Researcher: What are we binding, and from where?

Modeller: The target is a RES domain-containing protein from Balneolaceae, and the binder is a nanobody. Both are numbered sequentially along the chain shown, not by an antibody scheme. Every structure here is a prediction, and every ranking comes from how the modelled interface scores, not from a measurement.

Target sequence: MEVFRITKSSYSRDLNGEGARRHGGRWNAVGTPMLYTSEHESLAALEVLAHISLASAPDDLALVAIHIPNPGKPRIIRPEQLPDHWRSYPASDELAEMGTQWIQSQDSLLLKVPSVLIPSEWNILINPGHPDFDTIDIREVRPFQFDDRLRN

Starting nanobody: QVQLQESGGGLVQPGGSLRLSCSASGSISNILFLGWYRQALGKQRELVANIAIDGSTNYIDSVKGRFTISRDNAKNMVYLQMNSLKPEDTAVYFCNALGVLRVRSLKFKSYWGQGTQVTVSS

This is the structural model for those sequences.
Amino acid sequence: MEVFRITKSSYSRDLNGEGARRHGGRWNAVGTPMLYTSEHESLAALEVLAHISLASAPDDLALVAIHIPNPGKPRIIRPEQLPDHWRSYPASDELAEMGTQWIQSQDSLLLKVPSVLIPSEWNILINPGHPDFDTIDIREVRPFQFDDRLRN
Amino acid sequence: QVQLQESGGGLVQPGGSLRLSCSASGSISNILFLGWYRQALGKQRELVANIAIDGSTNYIDSVKGRFTISRDNAKNMVYLQMNSLKPEDTAVYFCNALGVLRVRSLKFKSYWGQGTQVTVSS
């Protein structure tokens, strides 16, 4: 199984979920490490683009392809199981609590969640504290740039 | 298909204020950014401000501290509050939306309003 993440080149080798631990995210409380990835490169790019200023888009982004040899049985959260406001901005604390409890449970290596941007597609959350985490590896790291027409 | 309609332009004295509004309708579920561009006579169209789906904002340096962009997701509206207006702010102001046309190939499309004239003169 392969999953994808776009981040600054300086962080491209960091799989420990430290950024999410420090800042919190949609699916994790502050203090809980979580590695956010996407099922597709295009979805990973879209997730980054939703936060970037088009006028000052970074030129130091990297695509990270992560290989998961033993994904097991991922936990899946379907849109029907989520509160009505699950796509809101700012993010609901309910989602962060759900993801944090999943991390703490050690239930699975992977959690599949719907993308707020494209709800029919999946983001893949990885528990850095799971026993099988050390089996995952980086398949590829390469420079990533958005199309120049988006930089205005 | 997205349709954008601007309002709120007009004539104002230097130091004055205007609030531009833009109503978005149509297939808006894939819109990443809403924003404002302007085009002064004889110049290229330039970004003024945009706001991402997560509420993150961006401004060009010449308007920082004077202009404020905001969005109302429930009403599908974007606003530009323009304070301390200067003659160099005179332009046609366009509402813009950047949407995803095809996710897998990262194809995007810009949608544009008709524009509203802002004139700052003594």

Researcher: How does the starting design sit?

Modeller: It doesn't settle. The model finds no placement it trusts, so no contact can be named for any binder residue. This is the first baseline.

Researcher: Take A52G and I53V in CDR2 with L98Y in CDR3. How does that variant do?

Modeller: It ranks worse, and the baseline stays. The binder has no reliable placement before or after, so the contacts cannot say which of the three substitutions matters, or why.

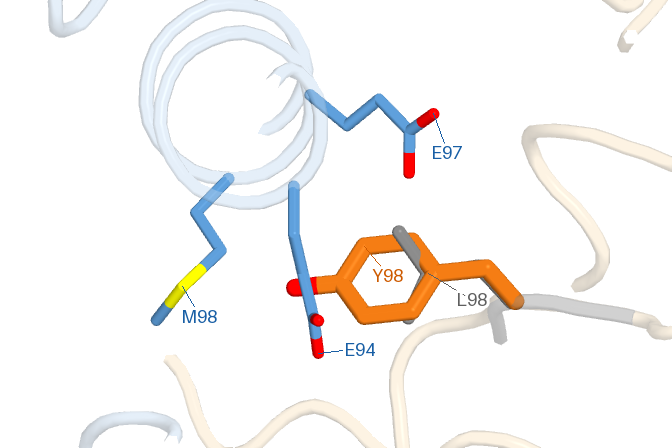
Close-up of L98Y, with the old side chain in gray, the new one in orange and target residues Glu94, Glu97 and Met98 in blue; the old binder is laid onto the new pose. Throughout, dashed lines are the polar contacts of just the one model drawn; some don't hold up in repeat predictions, and the text doesn't count them.

Researcher: And D54G, also in CDR2? That removes an acidic side chain entirely.

Modeller: D54G ranks worse, so Asp54 stays. Neither version has a dependable pose. Glycine has no side chain to offer a partner, which may be the cost, but no contact is there to confirm it.

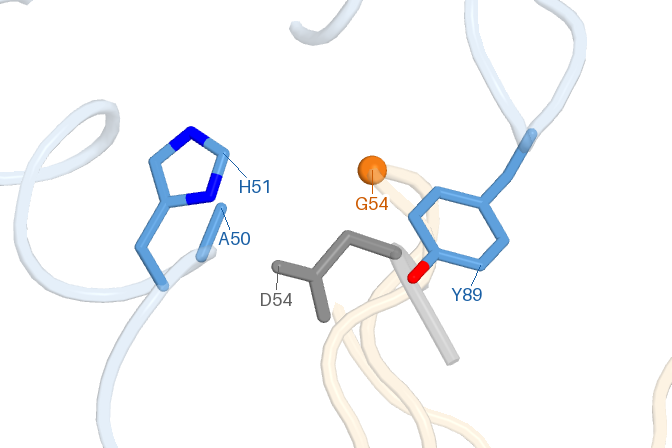
Close-up of D54G near target residues Ala50, His51 and Tyr89.

Researcher: What about F33I in CDR1, an aromatic ring exchanged for a branched aliphatic chain?

Modeller: F33I ranks about level with the baseline, which is kept. Both side chains are hydrophobic, which may be why little changes. The placement is still too uncertain to name a partner for either.

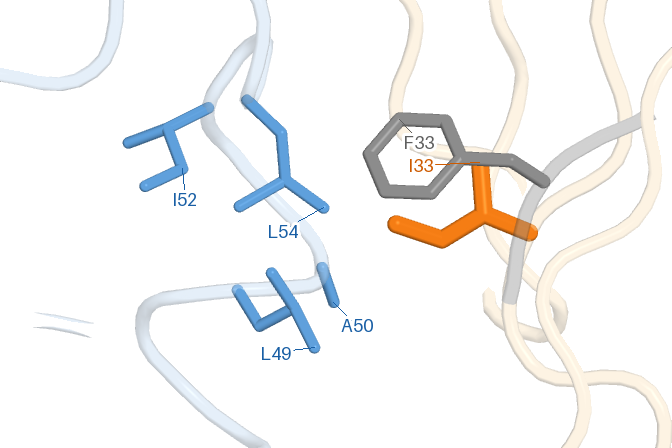
Close-up of F33I near target residues Leu49, Ala50, Ile52 and Leu54.

Researcher: Next, I31A in CDR1 together with T57I in CDR2.

Modeller: The pair ranks worse and is dropped. One substitution trims a hydrophobic side chain and the other adds one. Without a trusted pose, the contacts explain neither.

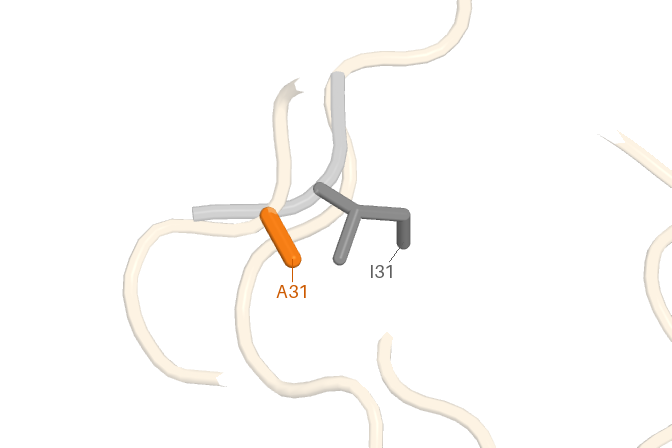
Close-up of I31A, with the old binder laid onto the new pose and no target residue close enough to be drawn.

Researcher: N58D in CDR2 keeps the size and adds a negative charge. What happens?

Modeller: N58D ranks better and becomes the baseline. The binder now has a confident predicted pose. Asp58 hydrogen-bonds to the target's Ser53 and rests against it, and its side chain also hydrogen-bonds to the backbone of Leu54 and Ala55. A small charged group plausibly suits this polar spot, though Asn58 had no settled contacts to compare.

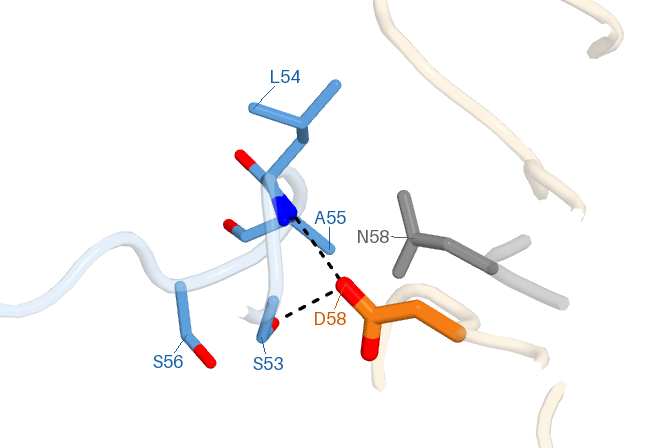
Close-up of N58D near target residues Ser53, Leu54, Ala55 and Ser56.

Researcher: Now two in CDR3, L98I and F108L. In the baseline, Leu98 lies against the target's Leu150, and Phe108 covers Leu46, Leu49 and Leu150.

Modeller: Together they rank better, and both are carried forward. Ile98 only grazes Leu54 and Leu150, while Leu108 keeps Leu49 and Leu150 but gives up Leu46. Binder Val100 takes up Leu46, and Leu106 leaves Ser42. Contacts are traded more than gained, so they don't explain the improvement, and the two effects can't be separated.

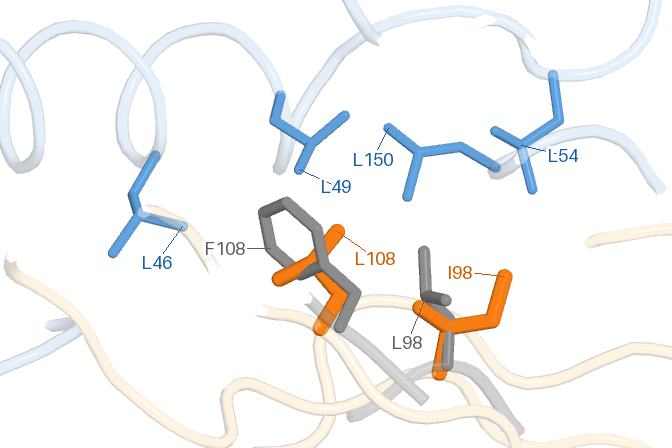
Close-up of F108L and L98I near target residues Leu46, Leu49, Leu54 and Leu150.

Researcher: K109E reverses a charge in CDR3. Does it matter?

Modeller: K109E ranks worse, so Lys109 stays. Neither side chain holds a lasting contact with the target. The one recorded change is elsewhere, where Asp58 no longer touches Ala55, and that is too little to explain the drop.

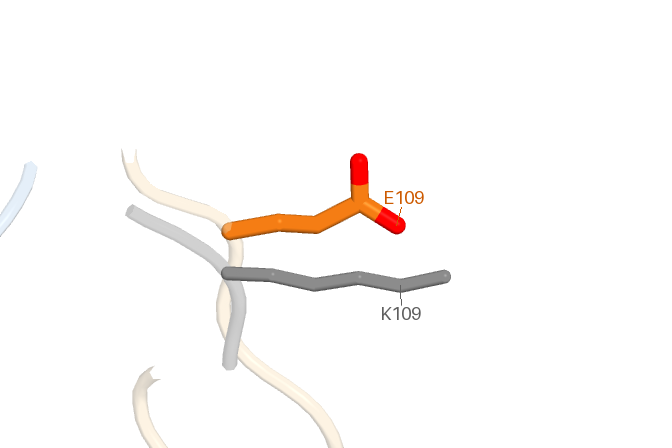
Close-up of K109E, with no target residue close enough to be drawn.

Researcher: Then N50D in CDR2, with R104K and L106D in CDR3. In the baseline, Asn50 touches the target's Leu54, Arg104 pairs with Glu121 and hydrogen-bonds to His40, and Leu106 rests on Ala45 and Leu46.

Modeller: This variant ranks far worse, and the baseline is unchanged. The trusted pose disappears, and all those contacts go with it. One likely contributor is the charge that L106D sets against hydrophobic Ala45 and Leu46, but the three were never tested apart.

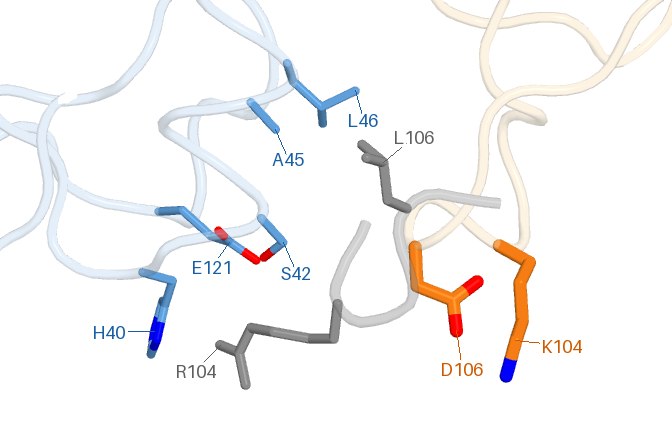
Close-up of L106D and R104K, laid onto the earlier design's pose, near target residues His40, Ser42, Ala45, Leu46 and Glu121.

Researcher: R102N, also in CDR3, swaps a long charged side chain for a short neutral one.

Modeller: R102N ranks worse and isn't kept. Residue 102 has no stable target contact either way. Phe33 loses its contact with Ala50, but nothing shows how residue 102 would cause that.

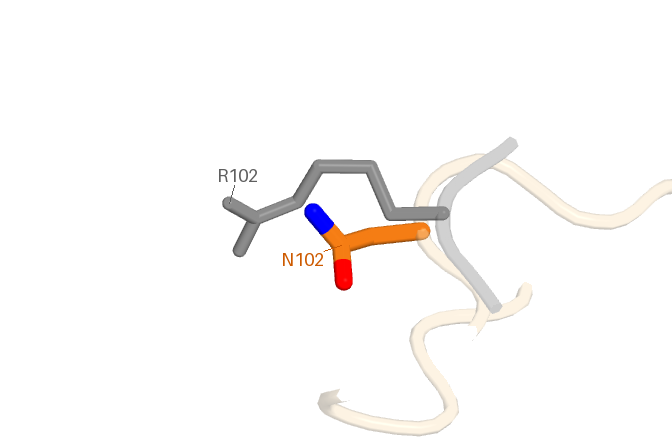
Close-up of R102N, with no target residue close enough to be drawn.

Researcher: What about L32H and F33H in CDR1, with L108F in CDR3? Leu32 sits on the target's Leu49, and Phe33 on Leu49, Ala50 and Leu54.

Modeller: The trio ranks worse, despite some new hydrogen bonds. His32 moves to Leu46 and Leu117. His33 bonds to the backbone of Leu49 and Ile52, and Phe108 regains Leu46. Against that, Leu47 and Asn50 both lose Leu54, and Asp58 loses its bond to that residue's backbone. Histidine is more polar than leucine or phenylalanine, so it may suit this hydrophobic patch less well, though the three changes come as a set.

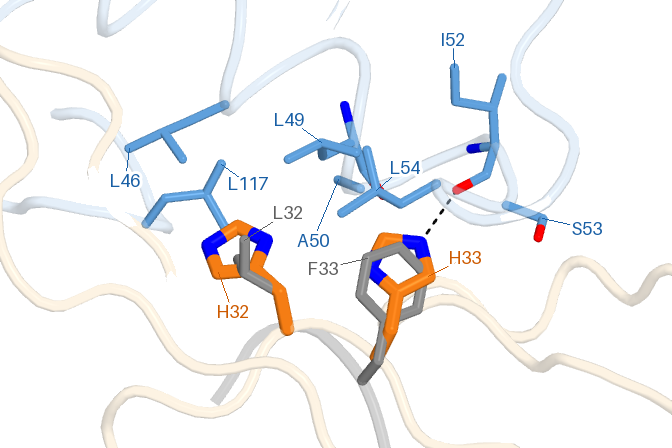
Close-up of F33H and L32H near target residues Leu46, Leu49, Ala50, Ile52, Ser53, Leu54 and Leu117.

Researcher: Now S56F in CDR2, with G99E and S110L in CDR3. None of the three original residues has a lasting target contact.

Modeller: Together they rank better and form the new baseline. Phe56 covers the target's Ala50, His51 and Tyr89, and Leu110 reaches Arg149, while Glu99 stays out of contact. The pose also shifts. Leu32 trades Leu49 for Ile118, Tyr37 hydrogen-bonds to the backbone of Leu150, and the backbone of Arg45 bonds to Asn152. The added hydrophobic surface probably helps, but no single substitution can claim the gain.

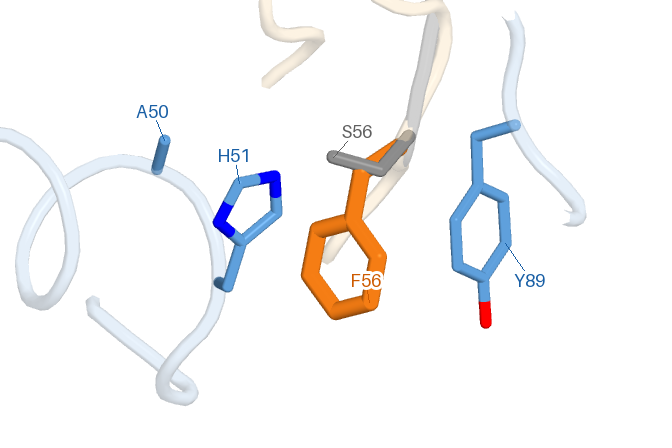
Close-up of S56F, with the old binder laid onto the new pose, near target residues Ala50, His51 and Tyr89.

Researcher: Does F56Y, which adds a hydroxyl to that ring, change anything?

Modeller: F56Y ranks about even, so Phe56 remains. Tyr56 still covers His51 and Tyr89 but lets go of Ala50. Keeping the aromatic ring is probably what holds the ranking steady.

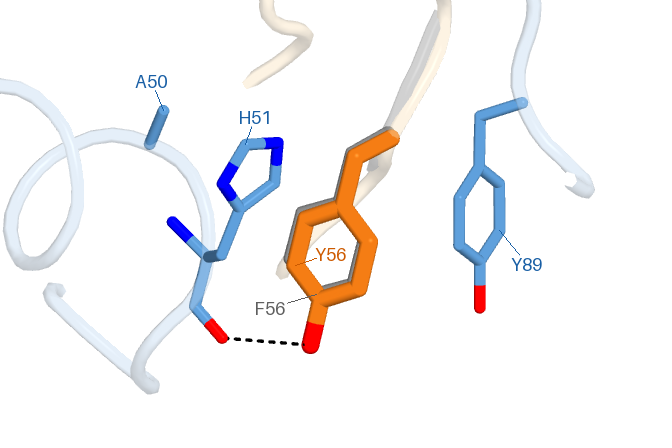
Close-up of F56Y near target residues Ala50, His51 and Tyr89.

Researcher: And F56T, combined with V100I in CDR3?

Modeller: That variant ranks far worse, and the baseline holds. Thr56 keeps none of the contacts with Ala50, His51 and Tyr89, whereas Ile100 still sits on Leu46 as Val100 did. Phe33 and Asn50 pick up Leu54, but Arg45 loses Asn152. Threonine is small and has no ring, which is the likelier problem, although V100I was not tested alone.

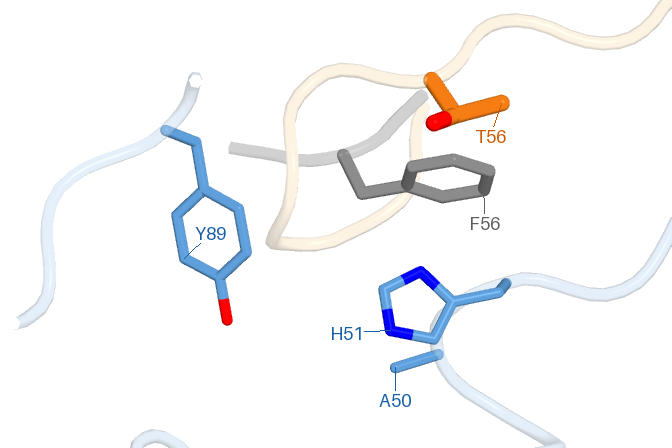
Close-up of F56T near target residues Ala50, His51 and Tyr89.

Researcher: Next, I53R in CDR2 with L108I and L110Q in CDR3. Ile53 rests on the target's Leu117, Leu108 lightly meets Asp147 and Arg149, and Leu110 covers Arg149.

Modeller: The set ranks far worse and is discarded. The model no longer places the binder with confidence, so no new contacts can be read. Putting arginine's charge where isoleucine met a leucine is a plausible cause, but the other two changes could contribute.

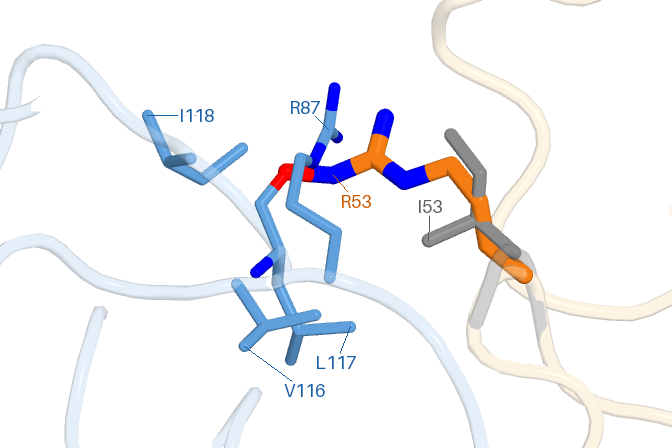
Close-up of I53R near target residues Arg87, Val116, Leu117 and Ile118.

Researcher: D54R and Y59S in CDR2, with L110V in CDR3? Asp54 now forms a salt bridge with the target's Arg26 and a hydrogen bond to His51, and its backbone pairs with that of Tyr89.

Modeller: The three together rank far worse. Arg54 makes only slight contact with Arg26, Ser88 and Val116. Ser59 loses Tyr59's faint touch on Ala55, and Val110 swaps Arg149 for a light brush with Leu150. The pose moves, and Tyr37 and Arg45 lose their hydrogen bonds to Leu150 and Asn152. Setting a positive charge beside Arg26 is the likeliest fault, but it isn't isolated.

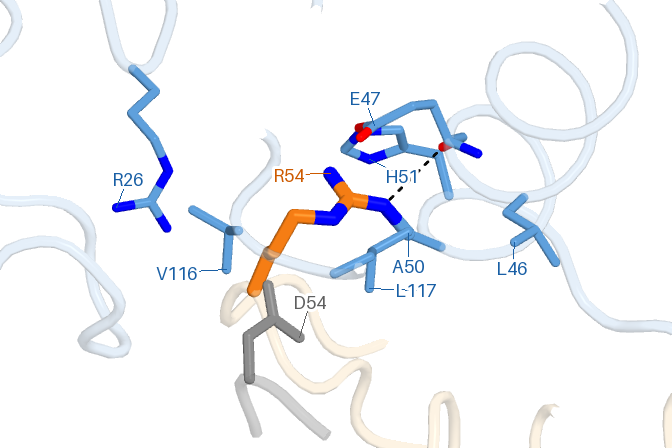
Close-up of D54R near target residues Arg26, Leu46, Glu47, Ala50, His51, Val116 and Leu117.

Researcher: How about F33W in CDR1, G55L in CDR2 and L106Q in CDR3? Phe33 covers Leu46, Leu49 and Ala50, Gly55 just reaches Tyr89, and Leu106 sits on Leu46.

Modeller: This variant ranks far worse, and the baseline stands. The confident pose is gone, along with those contacts. Glutamine is more polar than leucine and may suit Leu46 poorly, but the larger side chains at 33 and 55 are equally open to blame.

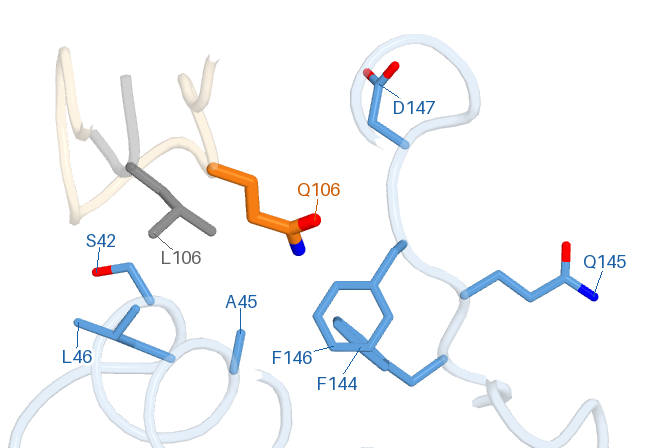
Close-up of L106Q near target residues Ser42, Ala45, Leu46, Phe144, Gln145, Phe146 and Asp147.

Researcher: Y59H in CDR2, with R104D and L110D in CDR3?

Modeller: The combination ranks far worse and is not adopted. Asp104 loses both His40 and the salt bridge to Glu121, keeping only a weak contact with Ser42. His59 loses Ala55. Asp110 does gain a salt bridge with Arg151, but the pose shifts and the Tyr37 and Arg45 hydrogen bonds vanish. Two negative charges, Asp104 and Glu121, would repel each other, which may explain part of the fall.

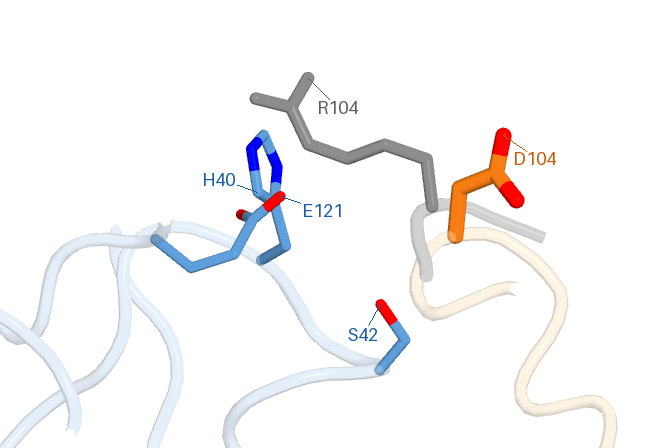
Close-up of R104D near target residues His40, Ser42 and Glu121.

Researcher: And F33L, on its own?

Modeller: F33L ranks better and becomes the baseline. Leu33 keeps Leu49 but gives up Leu46 and Ala50. Phe56 also leaves Ala50, and Arg45 loses Asn152. In return, Leu32 leaves Ile118 for Leu49 and Leu117, and Asp54 settles against His51. The smaller side chain may let its neighbours fit better. F33I made no such difference, but it was tried before there was a settled pose.

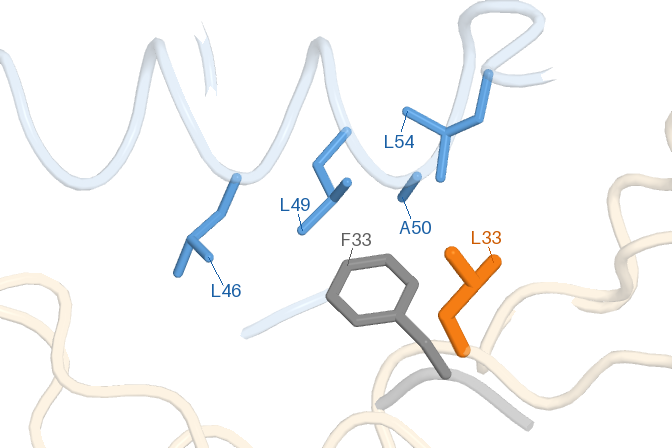
Close-up of F33L near target residues Leu46, Leu49, Ala50 and Leu54.

Researcher: Which design stands as the overall best?

Modeller: This last one. It ranks far better than the start, with a confident predicted interface, and carries F33L, S56F, N58D, L98I, G99E, F108L and S110L.

Final nanobody: QVQLQESGGGLVQPGGSLRLSCSASGSISNILLLGWYRQALGKQRELVANIAIDGFTDYIDSVKGRFTISRDNAKNMVYLQMNSLKPEDTAVYFCNAIEVLRVRSLKLKLYWGQGTQVTVSS

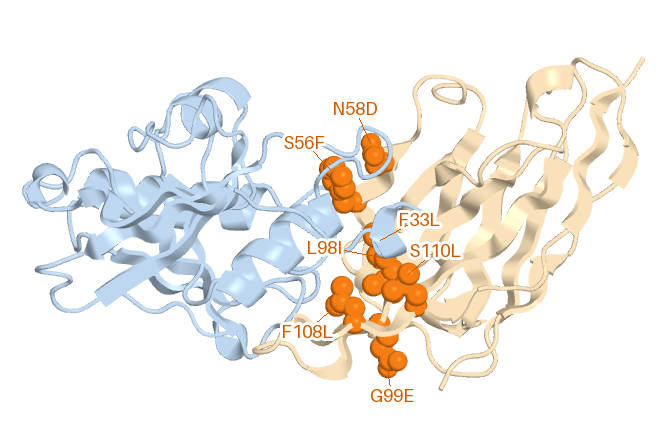
The whole final complex, with the target in pale blue, the binder in pale orange and the side chains that differ from the start as orange spheres.

Researcher: So what does this target want from a binder?

Modeller: The predictions favor a hydrophobic core with a few well-placed charges around it. Leu32, Leu33, Ile53, Val100, Leu106 and Leu108 meet the target's hydrophobic surface, chiefly Leu46, Leu49, Leu117 and Leu150. At 33, leucine beats phenylalanine, while histidine and tryptophan appear only in losing combinations. Position 106 also looks best left as leucine, since aspartate and glutamine each came in sets that lost the pose.

Researcher: And the polar positions?

Modeller: Asp58 suits Ser53, and that substitution was tested alone. Asp54 answers Arg26 and His51, and both glycine and, within a set, arginine rank worse there. Arg104 serves His40 and Glu121, and lysine and aspartate fared badly there, though always in company. At 56 an aromatic ring is favored over Tyr89 and His51, with phenylalanine and tyrosine about equal.

Researcher: What should a designer avoid?

Modeller: The predictions count against charge facing the leucines, and against a charge that matches its partner on the target, as with arginine near Arg26 or aspartate near Glu121. Leu110 is best kept beside Arg149 and Leu150, although its replacements were never tested singly. Lys109 and Arg102 deserve caution too. Neither touches the target stably, yet replacing either one alone ranks worse, for reasons the contacts don't show.